# Mutations in a minibinder against dUTP diphosphatase

Target, dUTP diphosphatase: MATALEALLVYRLGEQGRLPEQLGTSGIYTLFSPIDFVVPPNGAAIIYLQIRIAIPDAYVGQLGSLREQVRDGVFVGAEYLDSSVTSELKVLLFNHSPYFYQGNAGDAVARLKLTRVFYPSVQEATIV

Starting binder: GKEKLKEAIDEMLDVILEALSESGGKDSIVKTIASQIKIFKEFEEKTDNEEDSEEYFDAIYKIIIKNGYDDIDKAKKYYDKLQ

The predicted pose of the binder on its target:
Amino acid sequence: MATALEALLVYRLGEQGRLPEQLGTSGIYTLFSPIDFVVPPNGAAIIYLQIRIAIPDAYVGQLGSLREQVRDGVFVGAEYLDSSVTSELKVLLFNHSPYFYQGNAGDAVARLKLTRVFYPSVQEATIV
Amino acid sequence: GKEKLKEAIDEMLDVILEALSESGGKDSIVKTIASQIKIFKEFEEKTDNEEDSEEYFDAIYKIIIKNGYDDIDKAKKYYDKLQ
């Protein structure tokens, strides 16, 4: 049984770290950059968010792209997070456009989706 | 030219890596800046497009200055030449 946690615990690792913003009461959270950044044409950038998120047991977090960034050709590298992850959250951005993508401190850079998961043991079934 | 840009990039990286070391490797702002300079350095090694290199330098230099890392005299000279 999953724990009865009522909140997503987030640790700010510096003054510019911003708490994720929950979309209503859903399991989708917007993540924000603490710093200006640039992603070169056909290149990538790594943004350390100055937060650590404690994913509850029986949940998995999945990083995803923002619609407005995708329209500019910018995508988030897919990443799965579970309760074993204790490191600072970072976002990998890929720019599939011929133009520089410049972002500002405070801009949304990714979404986190939390999903409840079940990890059943493997058991061979018997054909009758 | 390209040699002065390389010197400017290396100077910026040296200053930022020293700042990161002083934070015990934990300052996330400094980590992001260091990552961006390393990516820029790799970009510059692979591209011959001067306009892209100058645009990238402008963006990176401004990020570094805005975050208070101004002991980068070679980078500043290069930036001034671009103006």

All structures and outcomes here are computed predictions, not measurements.

## V30A and E55Q

Binder Val30, in helix 2, had no steady target contact, while Glu55, in helix 3, lay against target Phe100. Relative to the starting design, the pair was predicted to benefit binding, and this variant became the incumbent.

Ala30 stayed clear of the target and Gln55 kept the Phe100 contact. A neutral amide may suit an aromatic neighbor better than a carboxylate, but neither mutation was tested alone.

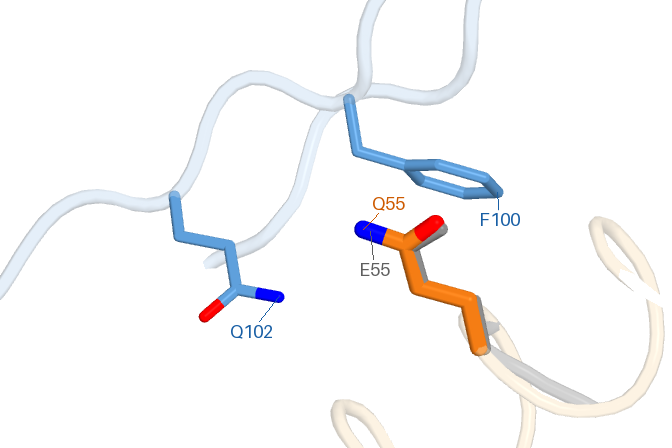
E55Q near target Phe100 and Gln102, with the old side chain gray, the new one orange and target residues blue. Only one of the repeated predictions is pictured each time, with dashes for its possible hydrogen bonds; the text goes by what most predictions agree on, which may be fewer bonds.

## D58K and I60L

In binder helix 3, Asp58 had no lasting target contact and Ile60 touched target Val38. With these mutations, the modelled complex formed far less readily, and the incumbent stayed.

Lys58 found no partner, Leu60 still met Val38, and binder Ser35 gained a hydrogen bond to the backbone of target Ile46. The contacts did not explain the drop.

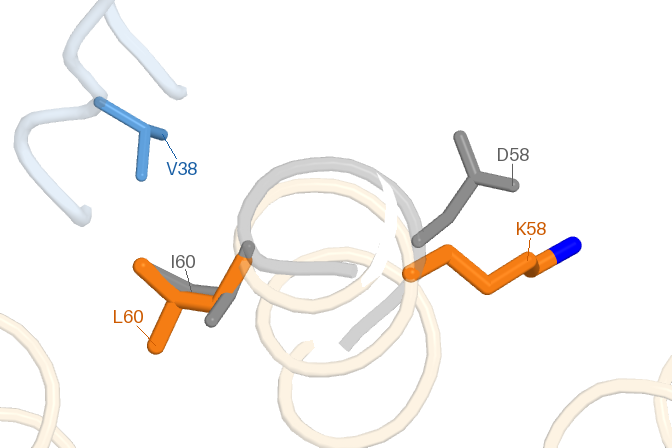
I60L and D58K, with target Val38.

## I29A and Y56E

Binder Ile29 rested on target Pro34 and Ile35, and Tyr56 spanned target Val38, Pro40 and Phe100. The variant was predicted to bind less strongly and was dropped.

Ala29 only grazed target Ile35 and Gln50, and Glu56 no longer reached Val38. Binder Phe43, Ile60 and Ile63 also lost nonpolar contacts. Replacing an aromatic ring with a charge on this hydrophobic patch was a plausible cause, though Ala29 may have contributed.

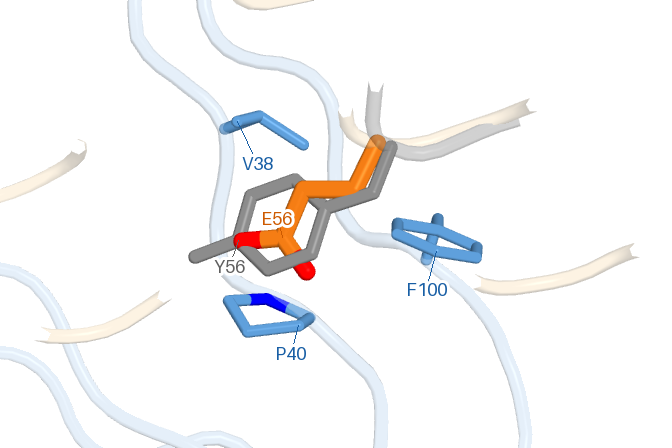
Y56E beside target Val38, Pro40 and Phe100.

## S21D and I39E

Binder Ser21, in helix 1, lay outside the interface, and Ile39, in helix 2, touched target Ala45. When both mutations were introduced, the predicted complex was tighter, and the variant became the incumbent.

Asp21 made no steady contact, while Glu39 met target Ala44. Binder Gln36 gained packing against target Val38, and binder Ile29 left target Pro34. Helix 2 may have settled more favorably, but the credit could not be divided.

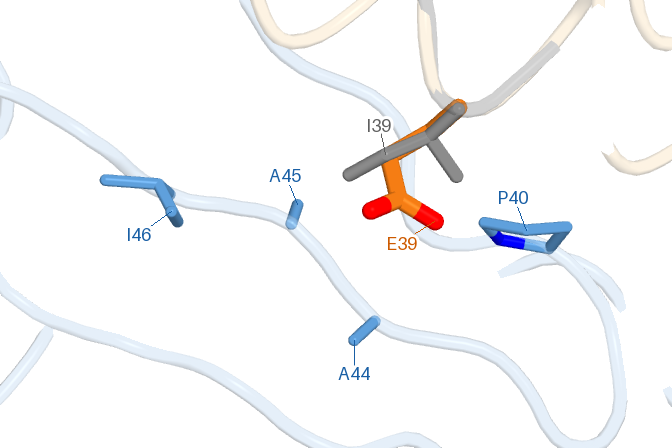
I39E with target Pro40, Ala44, Ala45 and Ile46.

## I29K and Q36H

Binder Ile29 touched target Ile35. Binder Gln36 lay against target Phe37 and Val38 and hydrogen-bonded to the Val38 backbone. The mutations appeared beneficial to predicted binding, and both were carried into the new incumbent.

Lys29 and His36 kept those contacts, although binder Thr32 lost target Ile47 and binder Ile60 loosened from Val38. Histidine can offer a flat ring to Phe37 while still hydrogen-bonding, a possible advantage that was never isolated.

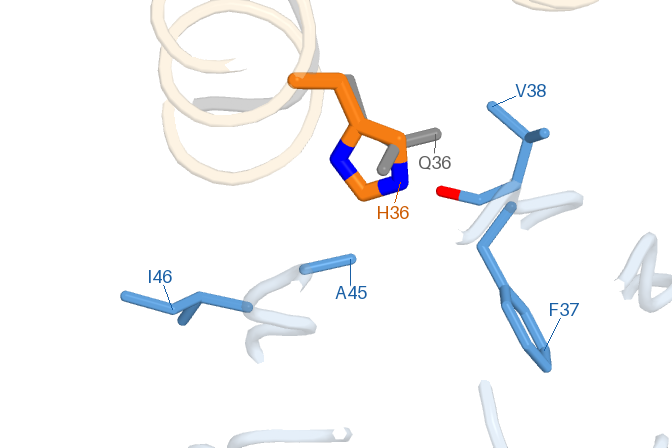
Q36H with target Phe37, Val38, Ala45 and Ile46.

## T32S and S35D

In binder helix 2, Thr32 touched target Ile35 and hydrogen-bonded to the backbone of target Tyr48, while Ser35 brushed target Ile46. This pair amounted to a large downgrade in predicted binding and was discarded.

Ser32 kept both interactions, and Asp35 skimmed target Ile46 and Tyr48. Binder His36 gained target Ala45, but binder Lys29 lost Ile35. A carboxylate beside a nonpolar strand may have been costly, as may the loss of threonine's methyl group.

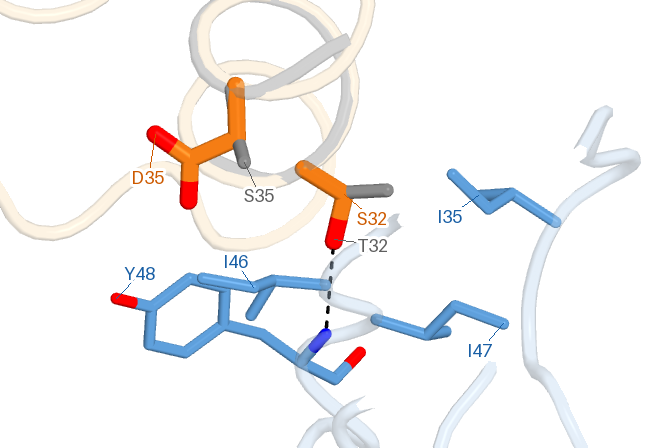
T32S and S35D with target Ile35, Ile46, Ile47 and Tyr48.

## H36Y and Q55W

Binder His36 held target Phe37 and Val38, and Gln55 touched target Phe100. Relative to the incumbent, the mutations were predicted to be highly detrimental, and neither was kept.

The binder shifted its pose, leaving both new residues without steady target contacts. Tyrosine may have been too long to reproduce histidine's backbone hydrogen bond, though tryptophan's bulk could also have interfered.

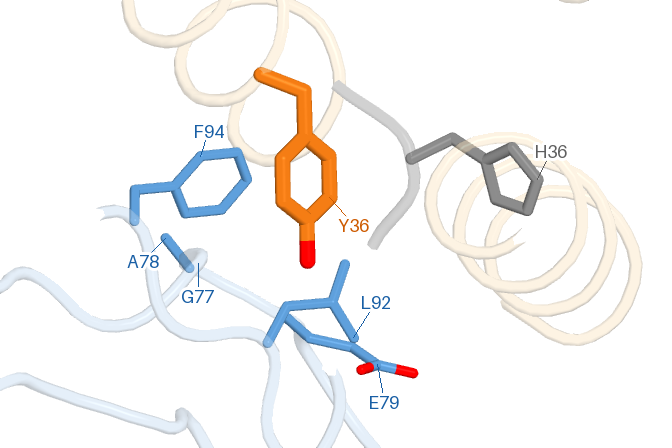
H36Y, with the old binder laid onto the new pose, and target Gly77, Ala78, Glu79, Leu92 and Phe94.

## S28E and S35F

Binder Ser28, in helix 2, touched target Gln50 and hydrogen-bonded to target Glu88, while Ser35 lightly met target Ile46. Upon mutation, the complex was predicted to form much less readily, so the incumbent stood.

The variant could not be placed reliably on the target. Glu28 would presumably face a like charge at Glu88, and Phe35 might crowd the Ile46 strand.

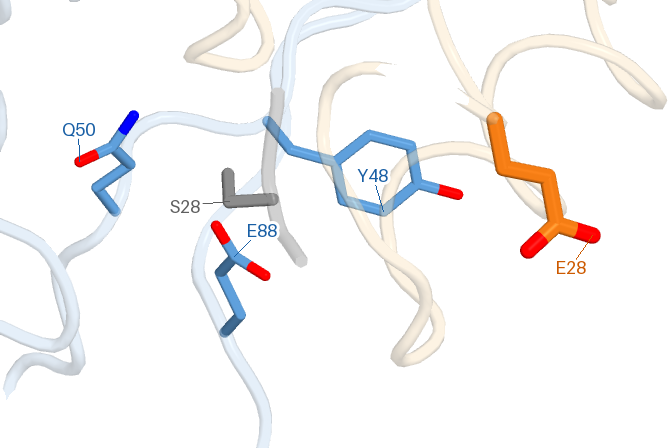
S28E, with the variant laid onto the earlier design's pose, near target Tyr48, Gln50 and Glu88.

## F43M and I63T

Binder Phe43, in helix 2, covered target Pro40, and Ile63, in helix 3, lay across target Ile35, Asp36 and Phe37. This variant was expected to bind far less strongly and was set aside.

No trustworthy binding position emerged. Methionine lacks a flat face for proline, and threonine is smaller and more polar than isoleucine, so either could have weakened the hydrophobic interface.

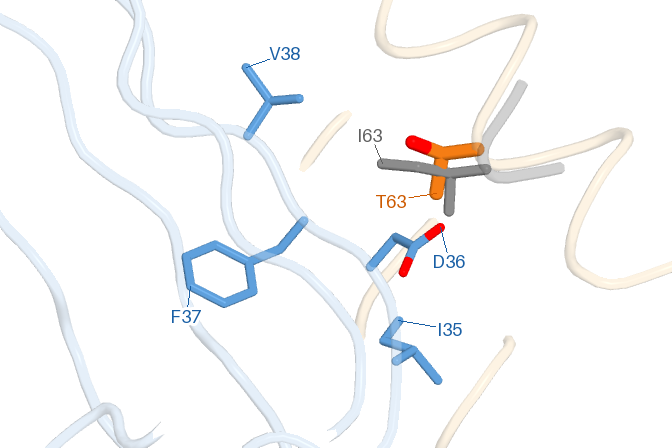
I63T with target Ile35, Asp36, Phe37 and Val38.

## T32I and H36L

Binder Thr32 and His36 hydrogen-bonded to the target backbone at Tyr48 and Val38, respectively. With both replaced, the modelled complex was much weaker, and the incumbent remained.

Ile32 still touched target Ile35 and Leu36 still touched target Phe37, but neither side chain could hydrogen-bond. Leaving those backbone groups without partners probably outweighed the added hydrophobicity.

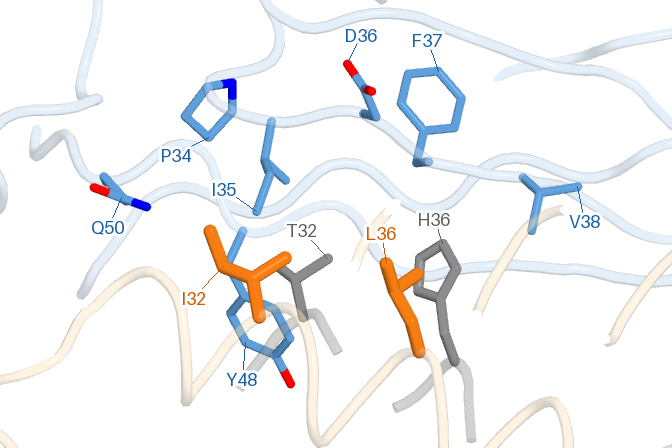
T32I and H36L with target Pro34, Ile35, Asp36, Phe37, Val38, Tyr48 and Gln50.

## K31S and E39K

In binder helix 2, Lys31 lay against target Tyr48 and formed a salt bridge with target Glu88, while Glu39 just reached target Ala44. The mutations appeared inconsequential for predicted binding and were not adopted.

Ser31 kept the Tyr48 contact without the salt bridge, and Lys39 rested on Ala44. Unless the effects cancelled, neither that bridge nor the sign of the charge at binder position 39 mattered much.

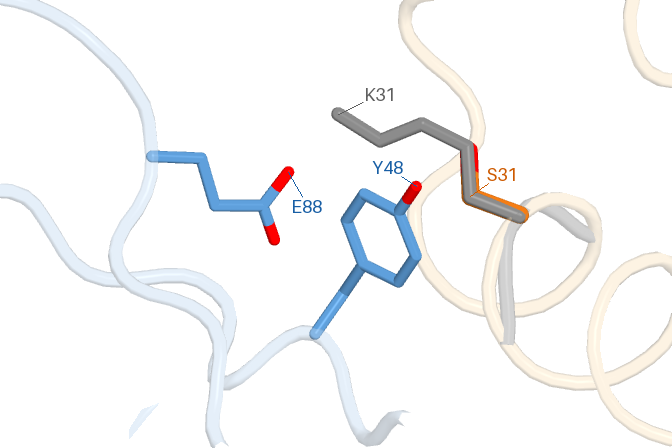
K31S beside target Tyr48 and Glu88.

## K29I and I63V

Binder Lys29 touched target Ile35, and Ile63 spanned target Ile35, Asp36 and Phe37. The pair counted as a major downgrade in modelled binding and was rejected.

Ile29 added target Gln50, but Val63 reached only Asp36, and binder Lys66 lost its packing on that residue. As with Thr63, a shorter side chain may have left the patch underfilled, although this variant also undid the earlier I29K.

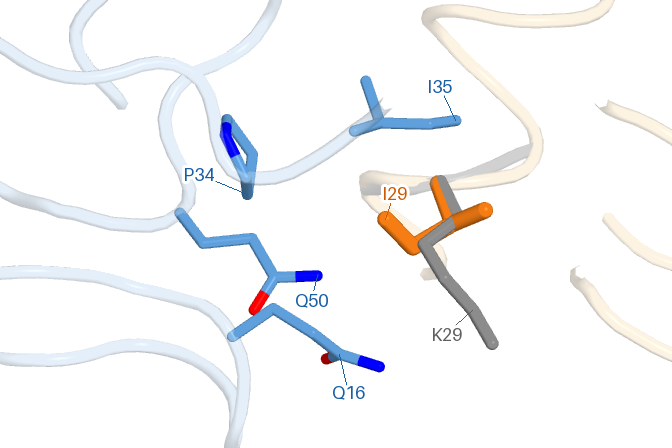
K29I with target Gln16, Pro34, Ile35 and Gln50.

## I33L and Q55F

Binder Ile33, in helix 2, touched target Ile35, and Gln55 touched target Phe100. Relative to the incumbent, the mutations were predicted to be neutral, and they were not carried forward.

Leu33 preserved its contact, and Phe55 met both Phe100 and target Gln102. An aromatic ring evidently could fit at binder position 55, but the extra contact brought no apparent gain.

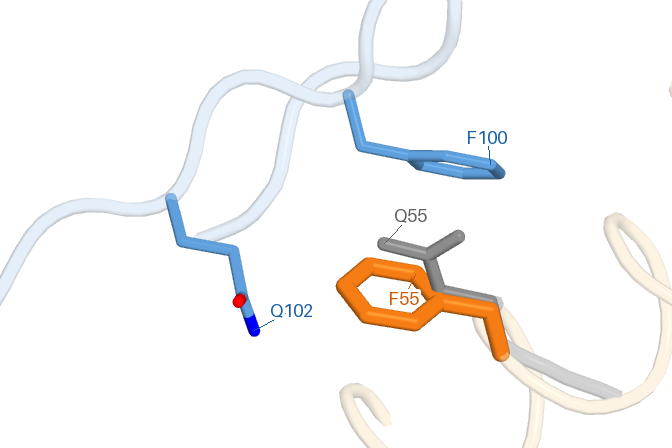
Q55F beside target Phe100 and Gln102.

## S28E and K66D

Binder Ser28 hydrogen-bonded to target Glu88, and Lys66, in helix 3, formed a salt bridge with target Asp36. After these mutations, the computed complex formed far less readily, leaving the incumbent in place.

The prediction gave no dependable placement for the binder. Each mutation put a carboxylate where an acidic target residue had been the partner, so repulsion at either or both sites was a likely cause.

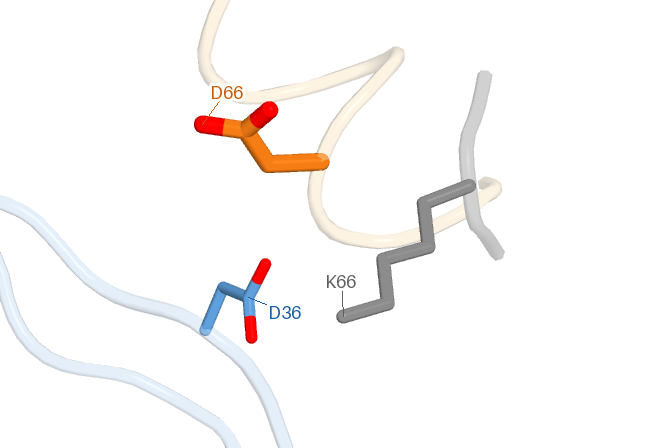
K66D, with the variant laid onto the earlier design's pose, beside target Asp36.

## K29L and K66V

Binder Lys29 lay on target Ile35, and Lys66 paired with target Asp36. The variant was predicted to bind much less strongly and was not kept.

Leu29 retained Ile35 and added target Gln16, whereas Val66 lost touch with the target. The missing salt bridge was the more obvious explanation, though a cost from Leu29 could not be excluded.

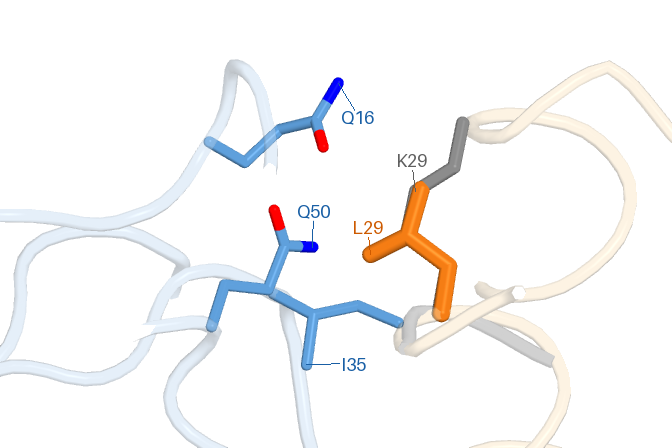
K29L with target Gln16, Ile35 and Gln50.

## S35Y and K66Y

Binder Ser35 sat at the edge of target Ile46, and Lys66 supplied a countercharge to target Asp36. When tyrosine was introduced at both sites, the predicted complex was far weaker, and the incumbent held.

How this variant would dock remained uncertain. Tyr66 could not form the salt bridge, and Tyr35, like Phe35, may have been too bulky.

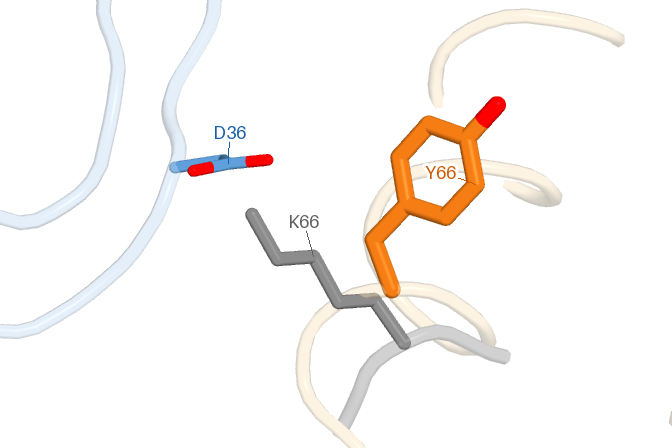
K66Y, with the variant laid onto the earlier design's pose, near target Asp36.

## K29E and K31M

Binder Lys29 touched target Ile35, while Lys31 met target Tyr48 and Glu88. The mutations appeared to make little difference to predicted binding, so the incumbent was retained.

Glu29 kept Ile35 and hydrogen-bonded to target Gln50. Met31 stayed on Tyr48 without the salt bridge, again suggesting that the bridge was dispensable. Binder position 29 seemed to accept either charge.

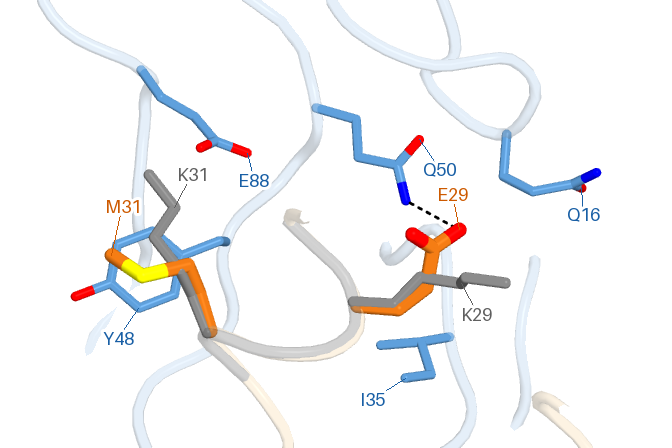
K29E and K31M with target Gln16, Ile35, Tyr48, Gln50 and Glu88.

## E39N and I60Y

Binder Glu39 and Ile60 made only light contact with target Ala44 and Val38, respectively. The pair was a downgrade in predicted binding and was left out.

Asn39 hydrogen-bonded to the Ala44 backbone, and Tyr60 leaned on Val38 and bonded to its backbone. Binder His36 left target Phe37 and Val38 for Ala45 and the backbone of Ile46. Tyr60 may have displaced it, trading a good interaction for poorer ones.

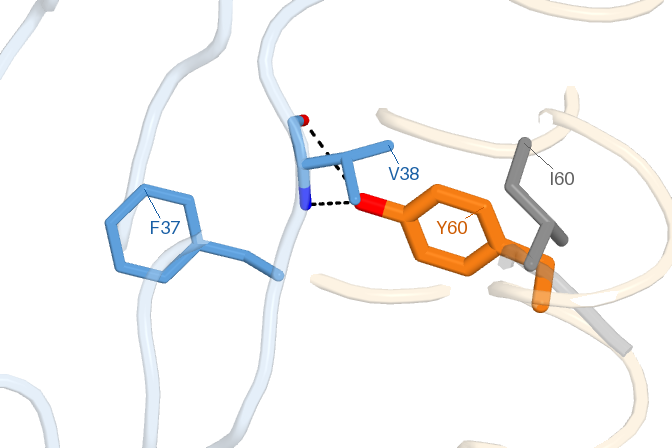
I60Y beside target Phe37 and Val38.

## The final design and what the target wants

The best design carried S21D, I29K, V30A, Q36H, I39E and E55Q. Its modelled interface was confident, and it was predicted to bind far better than the start.

Final binder: GKEKLKEAIDEMLDVILEALDESGGKDSKAKTIASHIKEFKEFEEKTDNEEDSEQYFDAIYKIIIKNGYDDIDKAKKYYDKLQ

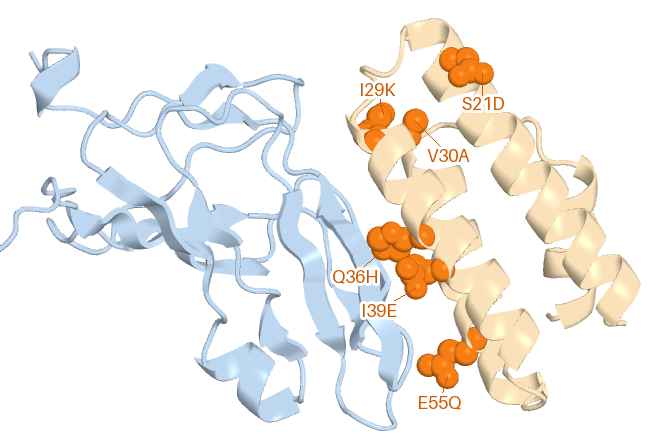
The whole final complex, with the target pale blue, the binder pale orange and side chains that differ from the start as orange spheres.

Because mutations came in pairs, preferences at single positions remain inferences. The predictions favored hydrophobic coverage of target Ile35, Phe37, Val38, Pro40 and Phe100, with aromatic rings at binder positions 43 and 56 and isoleucine at 63. They also favored polar partners for the target backbone, namely binder Thr32 for Tyr48 and His36 for Val38. Target Asp36 was best matched by binder Lys66, and target Glu88 by a small hydrogen-bond donor, binder Ser28.

Binder positions 29, 31, 33, 39 and 55 tolerated some substitutions, and the salt bridge from Lys31 seemed optional. The predictions argued against acids at binder positions 28, 56 and 66, or any loss of the positive charge at 66. They also disfavored bulk or negative charge at 35, smaller side chains at 63, leucine or tyrosine at 36 and 60, and trading backbone hydrogen bonds for purely nonpolar contact.